# A Nanobody Against Cobyrinic Acid ac-Diamide Synthase: Substitutions at the Interface

One aspartate gives this binding site its character. It sits on a helix of the target, carries a negative charge, and has both greasy and polar neighbours. The target is cobyrinic acid ac-diamide synthase from the Terrabacteria group (the sequence may be a single domain of it), and the binder is a nanobody, a single-domain antibody with three binding loops, CDR1 to CDR3.

Target sequence: MIVTVAGFKGGVAKTTSAVHLAAYLQRLAPTLLVDGDANRSASLWASHEGLPFTVVPEAQAMKYARQFEHIVIDTGARPSGDELRDLVGGCDLLVLLTNPEAMSLDALLQTTEALQNLGGQYRILLTLVPPSPSREGEEARALLEAESLPVMRAAIRQTSAFRHASAQGVPVYGLKGSRSAKLAWLDYERAAQEIVAAIQEKA

Starting binder sequence: QVQLVESGGGLVRTGGSLRLSCAASGSVFRLMIMKWYRQAPGLQREWIATIYRFLPPRYASSVEGRFTGSRENEETVYLYLNNLEPEDTAVYYCEVRILFSGKSYWGQGTQVTVSS

Predicted complex (target, then binder):
């Protein structure tokens, strides 16, 4: 499977999502994470040698791609126009990330207008969902559903556990003695299961 | 490190057909978007087709209905040129665009000549 992770604003947990999706897919078959981010965030995470999958920069991806069943692409650019069409046409599923903030949702909605008639596969994953008593997560979901957009049932809650996991160079389940880390992994496990199911339904 | 080889060009009469191929050596085609262009003498290079893995091919209006693109395997893409006309005379190029970087590689081209 080739899965591309994209975001249209900073602060949507793009690299965190790519890392945890790759960690899930690695349990199924050999998985490569391609780091396309300008800041090399996935490569920095991998530098501690605590990730169960291979990470390469985009310049090296073609050298390694034959060795891996699954490829996760952490995109460096906010996709538009022809770039978006190429991403949708070139991968099994495009995962579009948004947080519940109005500016992030607006950027996503402009992009999904371009996607409506392409016939390609994409899903929207809500990330950085604030805890109760905030209703921002529920309101964001309602907005996306009202637009008939393919928002995933899974969502990723906001937690400092992801920052701690990044600092240690491990997936979030690699943090010992943390309830929030266990819940954070459960969120990505549910998201990854939904992504795999979506790809299999279209096969 | 990606090298492209176009082939299948030649001389054909009006109404004839040709099959062009583009082979990408040392690569995994599943990470690539393949595009076809042509350049007639004295004209700018013209986009004519894009071949996707998971979307239908797209064509320029000048060739739609006459040209058909297809993927053979992980390394090779075809362009079928049907009902050729003298104005289809050009050098035909393939471009490979790397999915995640947008970096492009170009072949040397293959000549198509359509005679009356």
């Amino acid at each position: 499977m080739i899965v591309t992770v994209a975001g249209f604003k900073g602060g949507v947990a793009k690299t965190t999502s790519a890392v945890h999706l790759a960690a899930y897919l690695q349990r199924l078959a050999p998985t490569l994470l391609v780091d396309g981010d300008a800041n090399r965030s996935a490569s920095l995470w991998a530098s501690h040698e605590g990730l169960p999958f291979t990470v390469v920069p985009e310049a090296q991806a073609m050298k390694y791609a034959r060795q891996f069943e699954h490829i996760v692409i952490d995109t460096g650019a906010r996709p538009s126009g022809d770039e978006l069409r190429d991403l949708v046409g070139g991968c099994d599923l495009l995962v579009l990330l948004t947080n519940p903030e109005a500016m992030s949702l607006d950027a996503l909605l402009q992009t999904t207008e371009a996607l409506q008639n392409l016939g390609g596969q994409y899903r929207i994953l809500l990330t950085l969902v604030p805890p109760s008593p905030s209703r921002e997560g529920e309101e964001a979901r309602a907005l996306l559903e009202a637009e008939s957009l393919p928002v995933m049932r899974a969502a990723i809650r906001q937690t400092s556990a992801f920052r701690h996991a990044s600092a240690q160079g491990v997936p979030v389940y690699g943090l010992k003695g943390s309830r929030s880390a266990k819940l954070a992994w459960l969120d990505y496990e549910r998201a990854a299961q939904e992504i795999v199911a979506a790809i299999q339904e279209k096969a | 490190q990606v090298q492209l080889v176009e082939s299948g060009g030649g001389l054909v009469r009006t109404g004839g057909s040709l099959r062009l191929s583009c082979a990408a050596s040392g690569s995994v085609f599943r990470l690539m978007i393949m595009k076809w262009y042509r350049q007639a003498p004295g004209l700018q290079r013209e986009w004519i087709a894009t071949i996707y893995r998971f979307l239908p091919p797209r064509y320029a209006s000048s060739v739609e209905g006459r040209f058909t693109g297809s993927r053979e395997n992980e390394e090779t893409v075809y362009l079928y040129l049907n009902n050729l006309e003298p104005e289809d005379t050009a050098v035909y190029y393939c471009e490979v665009r790397i999915l995640f970087s947008g970096k492009s590689y170009w072949g040397q081209g293959t000549q198509v000549t359509v005679s009356s």

Both chains are numbered sequentially from their first residue, so the nanobody numbers follow no antibody scheme.

The aspartate is the target's D86. In the starting model, binder K35 forms a salt bridge with it, while binder I33 and Y52 pack against it. Around it, the binder's CDR2 lies along target R85 to D92, its CDR1 covers target M62, A65 and R66, and its CDR3 reaches target V34, E58 and L87. Structures and outcomes alike are computed, not measured, and real binding may differ.

Each mutant below is compared with the parent sequence, meaning the best design so far. A mutant predicted to be better becomes the new parent; otherwise its substitutions are dropped.

## 1. I33→S with L55→R

Problem: Predict the direction in which I33→S (CDR1) and L55→R (CDR2), made together, shift affinity for the target.

Solution: Downward, and by a large margin; affinity likely drops. In the parent, I33 packs on the target's D86, and L55 packs on V88, G89 and L118. The model finds no reliable placement for either new side chain, so there are no new contacts to compare. A plausible reason is that a polar and a charged side chain replace two hydrophobic ones, but the pair doesn't show which substitution matters more. The parent is unchanged.

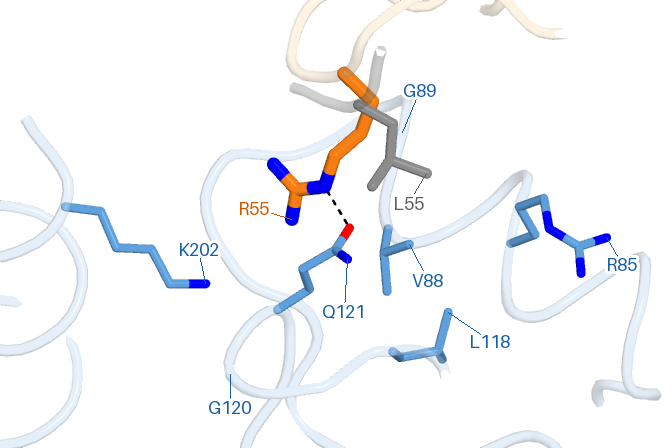
Close-up of L55→R, with the old side chain in gray, the new one in orange and target residues including R85, V88, G89 and L118 in blue. Here and below, any dashes link polar atoms that lie close in one sampled model; the text goes by what most predictions agree on, which may be fewer bonds.

## 2. R30→E with I33→V

Problem: What is the effect of R30→E and I33→V, both in CDR1, on binding to the target?

Solution: Neutral, by prediction. R30 packs on the target's I2 and hydrogen-bonds to the backbone of F68; E30 makes no lasting contact with the target. V33 still packs on D86, as I33 does. Valine is also aliphatic, only slightly smaller, which may be why that contact survives. Losing the arginine's contacts appears to cost little here, although one substitution could be masking the other. Neither is carried forward.

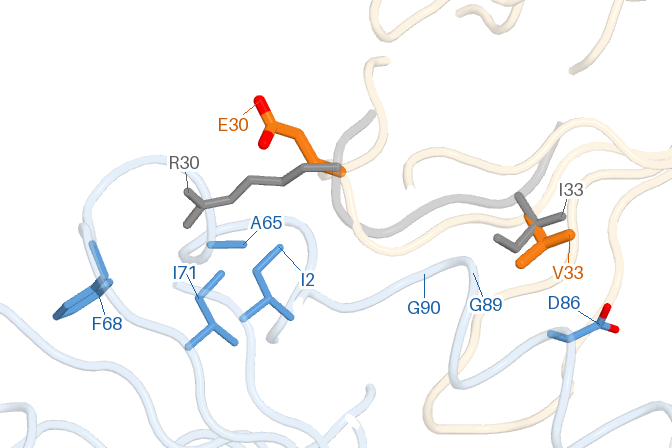
Close-up of R30→E and I33→V, with target residues including I2, F68 and D86.

## 3. V28→A with M34→P

Problem: Would the mutant with V28→A and M34→P, both in CDR1, bind the target weaker than the parent sequence, or stronger?

Solution: Much stronger, most likely. The local contacts don't explain it. V28 packs on the target's M62, A65 and R66, whereas A28 keeps only a slight touch on M62. Residue 34 has no lasting contact with the target before or after. Elsewhere, F100 gains packing on G36 but loses A61, R30 loses I2, and L99 loses G90. The predicted benefit may therefore come from something other than direct contacts, and the pair can't be split. Both substitutions are carried forward into the new parent.

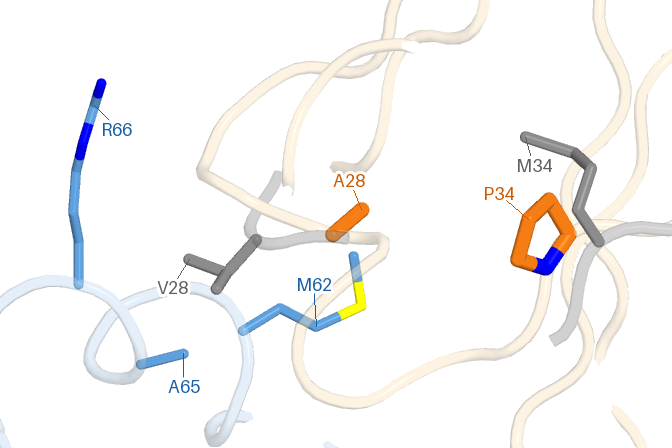
Close-up of V28→A and M34→P, with target residues M62, A65 and R66.

## 4. G26→L with Y52→I

Problem: Predict the direction in which G26→L (CDR1) and Y52→I (CDR2), made together, shift affinity for the target.

Solution: Downward; affinity likely drops. L26 gains packing on the target's R66, where G26 has no lasting contact. Y52, however, packs on R85, D86 and G89 and hydrogen-bonds to D86, while I52 keeps only G89. Next door, R53 trades a backbone-to-backbone hydrogen bond with G89 for a salt bridge with D92. Isoleucine has neither the aromatic ring nor the hydroxyl of tyrosine, which may account for the lost contacts, though G26→L could also contribute. The parent stays as it is.

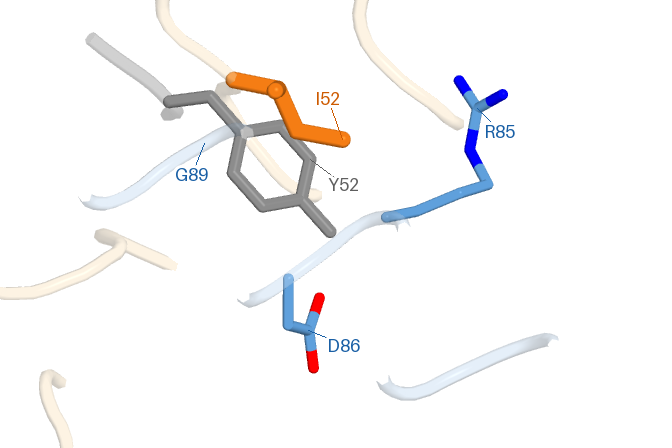
Close-up of Y52→I, with target residues R85, D86 and G89.

## 5. S27→Y

Problem: What is the effect of S27→Y, in CDR1, on binding to the target?

Solution: Neutral, by prediction. Both S27 and Y27 pack on the target's R66. The tyrosine is much larger and aromatic, yet it reaches no additional target residue, which may be why the size brings no expected gain. The parent keeps its serine.

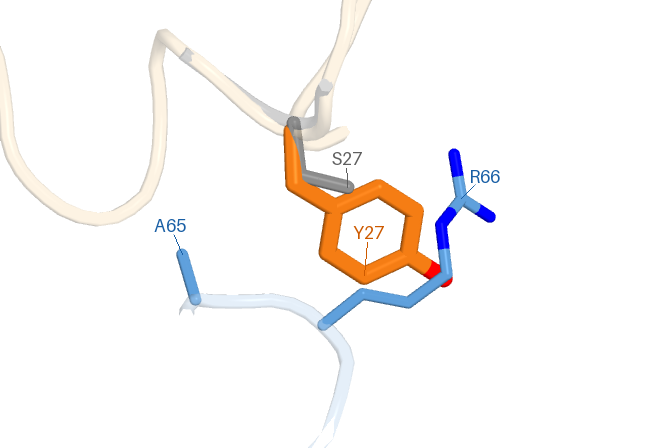
Close-up of S27→Y, with target residues A65 and R66.

## 6. M32→G

Problem: Would the M32→G mutant, changed in CDR1, bind the target weaker than the parent sequence, or stronger?

Solution: Stronger, most likely. M32 packs on the target's M62, and G32, with no side chain, makes no lasting contact. The gains are in CDR3: R97 forms a salt bridge with E83, L99 packs on G90, and F100 packs on A61. Against that, L31 loses A61 and F100 loses G36. One reading is that removing the bulky methionine lets CDR3 settle into a more favourable arrangement. M32→G is carried forward.

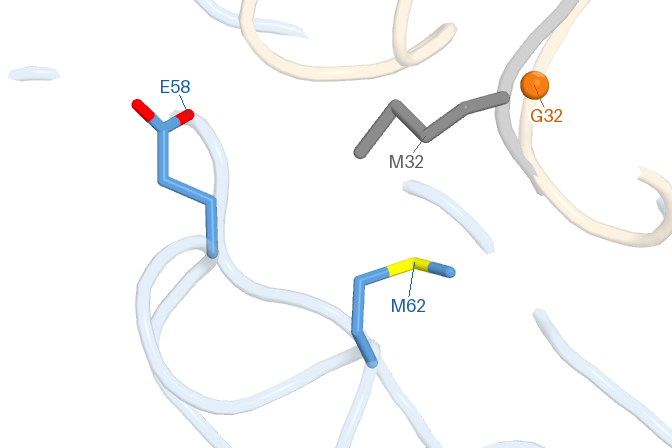
Close-up of M32→G, with target residues E58 and M62.

## 7. Y52→R with F54→S

Problem: Predict the direction in which Y52→R and F54→S, both in CDR2, shift affinity for the target.

Solution: Neither direction; affinity likely stays about the same. That is surprising given the contacts. R52 keeps packing on the target's G89 but loses R85 and D86. F54 packs on G89, G90, C91 and D92 and has a backbone-to-backbone hydrogen bond with G89; S54 keeps only a hydrogen bond to D92. L55 also loses V88 and G89. Small gains appear in CDR1, where S27 hydrogen-bonds to the backbone of R66, R30 packs on A65 and L31 packs on A61, but whether they offset the losses is unclear. Neither substitution is kept.

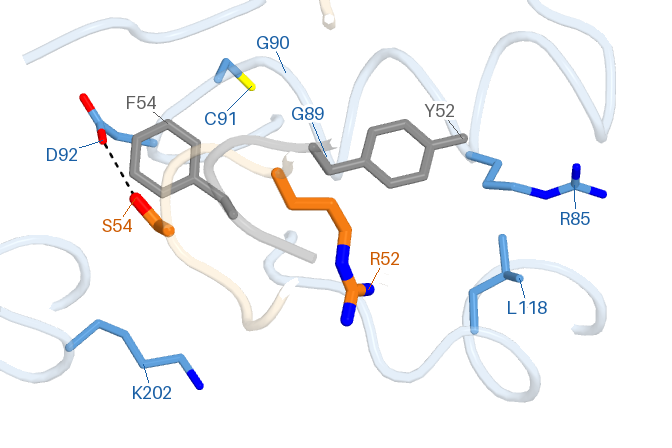
Close-up of Y52→R and F54→S, with target residues including R85, G89, G90, C91 and D92.

## 8. S27→D

Problem: What is the effect of S27→D, in CDR1, on binding to the target?

Solution: Neutral, by prediction. S27 hydrogen-bonds to the target's R66. D27 does more on paper: it forms a salt bridge with R66, hydrogen-bonds to its backbone, and packs on A65 as well. The opposite charges suit each other, yet the model expects no net gain, perhaps because this spot contributes little overall. The parent keeps S27.

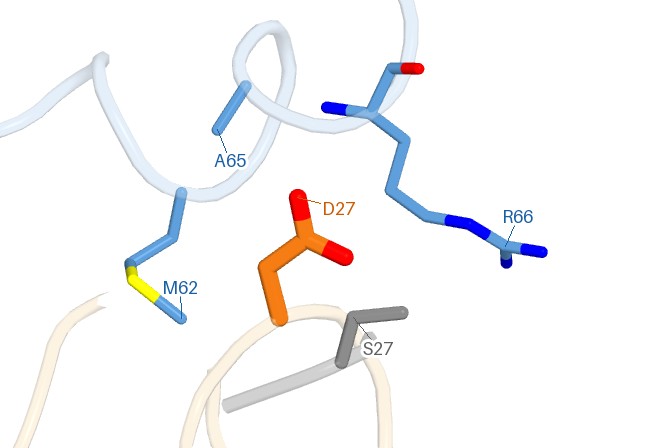
Close-up of S27→D, with target residues M62, A65 and R66.

## 9. I33→Y with F100→W

Problem: Would the mutant with I33→Y (CDR1) and F100→W (CDR3) bind the target weaker than the parent sequence, or stronger?

Solution: Much weaker, most likely, even though both new residues gain contacts. Y33 still packs on the target's D86 and adds a hydrogen bond to it. W100 keeps V34, E58, A61 and M62, and adds packing on I73 and a hydrogen bond to the backbone of E58. The losses are elsewhere: F54 no longer packs on G89 or G90, and R97 loses its salt bridge with E83. The two larger side chains may disturb their surroundings, but this pair can't show which one does so. The parent is unchanged.

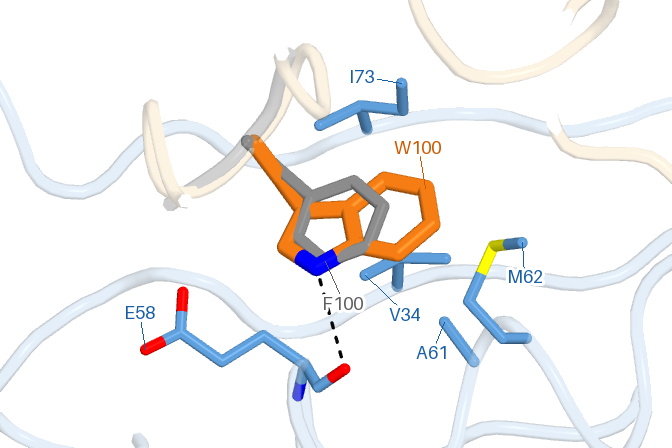
Close-up of F100→W, with target residues V34, E58, A61, M62 and I73.

## 10. I33→Y with K35→Y

Problem: Predict the direction in which I33→Y and K35→Y, both in CDR1, shift affinity for the target.

Solution: Downward, and by a large margin; affinity likely drops. In the parent, I33 packs on the target's D86 and K35 forms a salt bridge with it. The model can't place either tyrosine dependably, so their contacts can't be read. Tyrosine lacks the positive charge that lysine offers D86, a likely part of the problem, but I33→Y may do as much harm. Both are dropped.

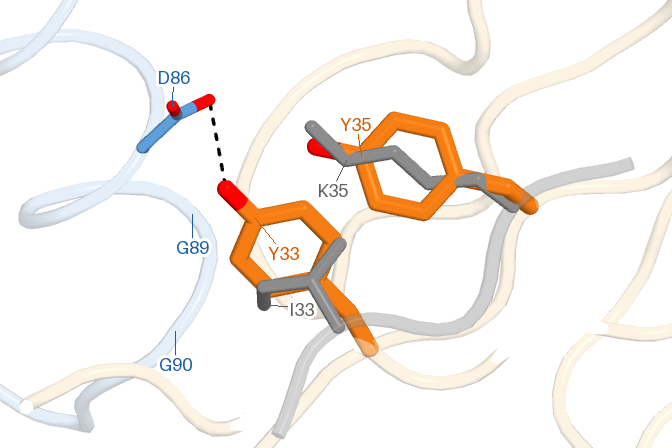
Close-up of I33→Y and K35→Y, with target residues D86, G89 and G90.

## 11. I33→V with F100→P

Problem: What is the effect of I33→V (CDR1) and F100→P (CDR3) on binding to the target?

Solution: Positive, by prediction. V33 keeps the packing on the target's D86. P100 still packs on V34 and E58, gives up A61 and M62, and gains I73 along with a backbone-to-backbone hydrogen bond with G76. Nearby, S27 gains a backbone-to-backbone hydrogen bond with M62, L31 trades A65 for A61, and I98 packs on E58. The new backbone hydrogen bonds may outweigh the aromatic packing that is lost, though the pair shares the credit. Both substitutions are carried forward.

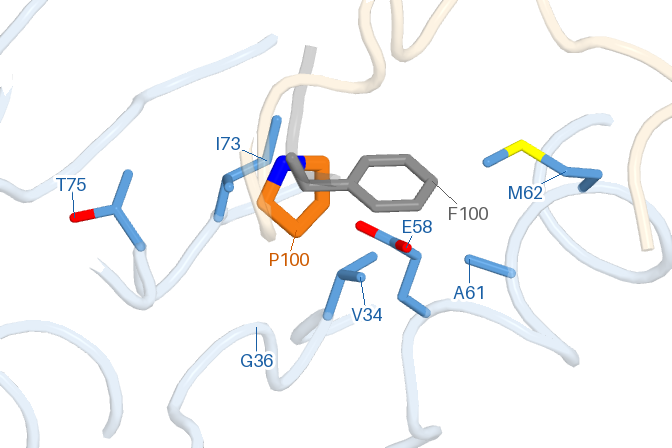
Close-up of F100→P, with target residues including V34, E58, A61, M62 and I73.

## 12. S27→Q with L99→I

Problem: Would the mutant with S27→Q (CDR1) and L99→I (CDR3) bind the target weaker than the parent sequence, or stronger?

Solution: Weaker, most likely. Q27 loses the backbone-to-backbone hydrogen bond with the target's M62, but packs on R66 and hydrogen-bonds to its backbone. I99 keeps I73, D86 and L87 and loses G90. Leucine and isoleucine are equally greasy but differently shaped, so a slightly poorer fit at 99 is one possible cause; the pair leaves it unproven. The parent stays.

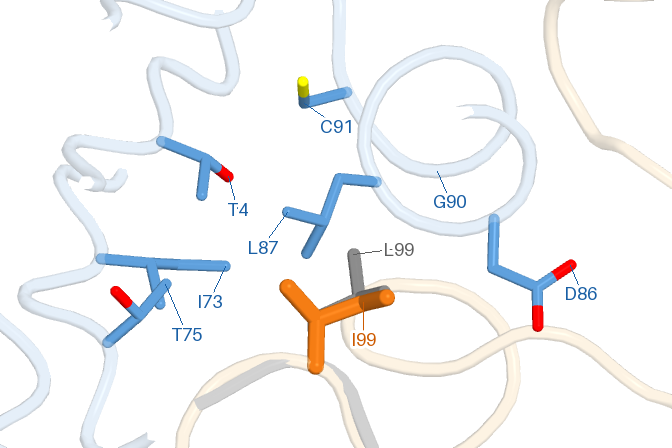
Close-up of L99→I, with target residues including I73, D86, L87 and G90.

## 13. L55→F with S101→P

Problem: Predict the direction in which L55→F (CDR2) and S101→P (CDR3), made together, shift affinity for the target.

Solution: Downward, and by a large margin; affinity likely drops. F55 keeps V88 and G89 on the target, loses Q121, and spreads onto L118, G119 and G120. S101 makes two hydrogen bonds to E58, one from its backbone and one from its side chain; P101 makes neither and packs on A77 instead. Y52 also loses its contacts with D86, and S27 its hydrogen bond with M62. Proline lacks serine's polar hydroxyl, which fits the loss at E58, but the share due to L55→F is unknown. Neither is kept.

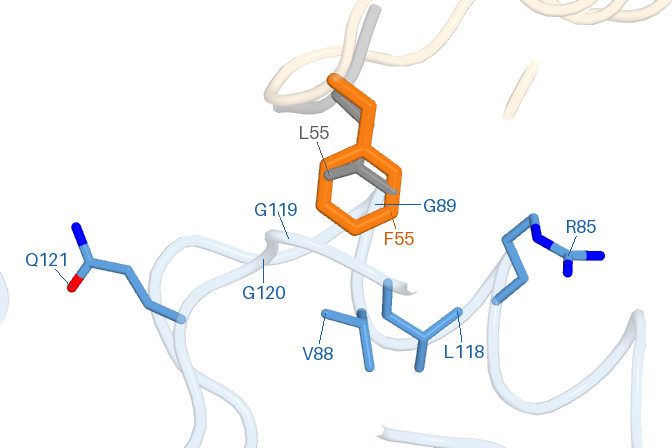
Close-up of L55→F, with target residues including V88, G89, L118, G119, G120 and Q121.

## 14. V33→Y

Problem: What is the effect of V33→Y, in CDR1, on binding to the target?

Solution: Negative, and strongly so, by prediction. Y33 packs on the target's D86 as V33 does, and even adds a hydrogen bond to it. In exchange, R97 loses its salt bridge with D86 and L99 loses its packing there. The bulkier tyrosine may crowd those two neighbours away from the aspartate. With no second substitution, the predicted drop belongs to tyrosine at 33. The parent keeps V33.

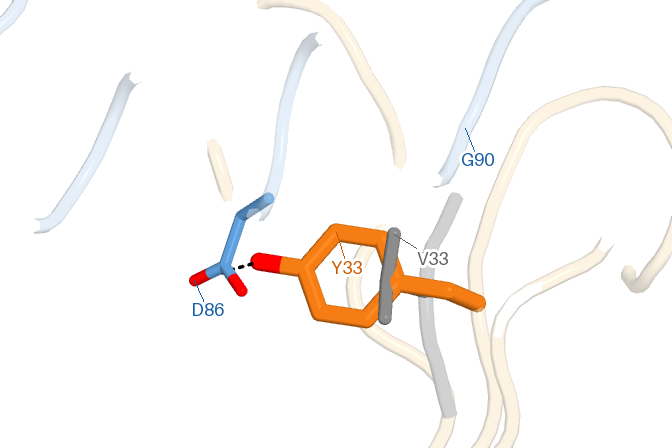
Close-up of V33→Y, with target residues D86 and G90.

## 15. S27→P

Problem: Would the S27→P mutant, changed in CDR1, bind the target weaker than the parent sequence, or stronger?

Solution: Probably neither; roughly equal. P27 loses the backbone-to-backbone hydrogen bond with the target's M62 but packs on M62 and R66, while I98 loses its packing on M62. The nonpolar ring may repay in packing what the hydrogen bond gave. The parent keeps its serine.

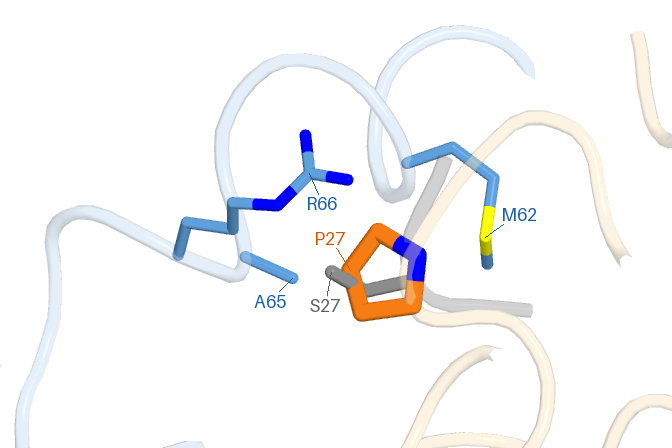
Close-up of S27→P, with target residues M62, A65 and R66.

## The best design overall

The best design is the parent that stands after mutant 11. It carries V28→A, M32→G, I33→V, M34→P and F100→P, and is predicted to bind far better than the starting sequence.

Final binder sequence: QVQLVESGGGLVRTGGSLRLSCAASGSAFRLGVPKWYRQAPGLQREWIATIYRFLPPRYASSVEGRFTGSRENEETVYLYLNNLEPEDTAVYYCEVRILPSGKSYWGQGTQVTVSS

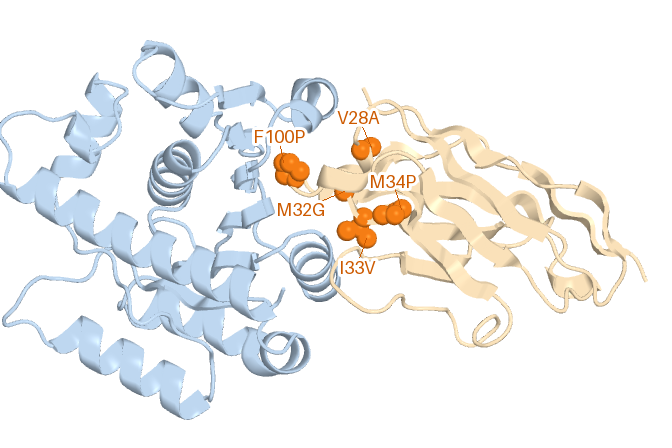
The whole final complex, with the target in pale blue, the binder in pale orange and the side chains that differ from the start as orange spheres.

## What this target wants from a binder

The predictions favor a binder built around the target's D86. Position 35 suits a positively charged lysine, and R97 adds a second positive charge in the final model. Between them, position 33 wants a small aliphatic side chain such as valine. Tyrosine there is the clearest thing to avoid: it is predicted to be far worse alone and in both pairs that include it, despite its extra hydrogen bond.

In CDR2, L55 covers the target's V88 and G89, and both replacements, arginine and phenylalanine, sit in far worse pairs, so leucine is the safer choice. Y52 and F54 make many contacts, but the evidence is mixed: Y52→I appears in a worse pair, while Y52→R with F54→S looks neutral.

In CDR3, the predictions favor leucine at 99, proline at 100 and serine at 101, the last for its hydrogen bonds to the target's E58. Each of these rests on paired substitutions.

In CDR1, less bulk seems to help. Glycine at 32 is favored on its own evidence, and alanine at 28 with proline at 34 as a pair. Position 27 is forgiving: tyrosine, aspartate and proline each leave the prediction about level. The broader lesson is that a new contact is not a gain in itself; it has to leave the neighbouring contacts in place.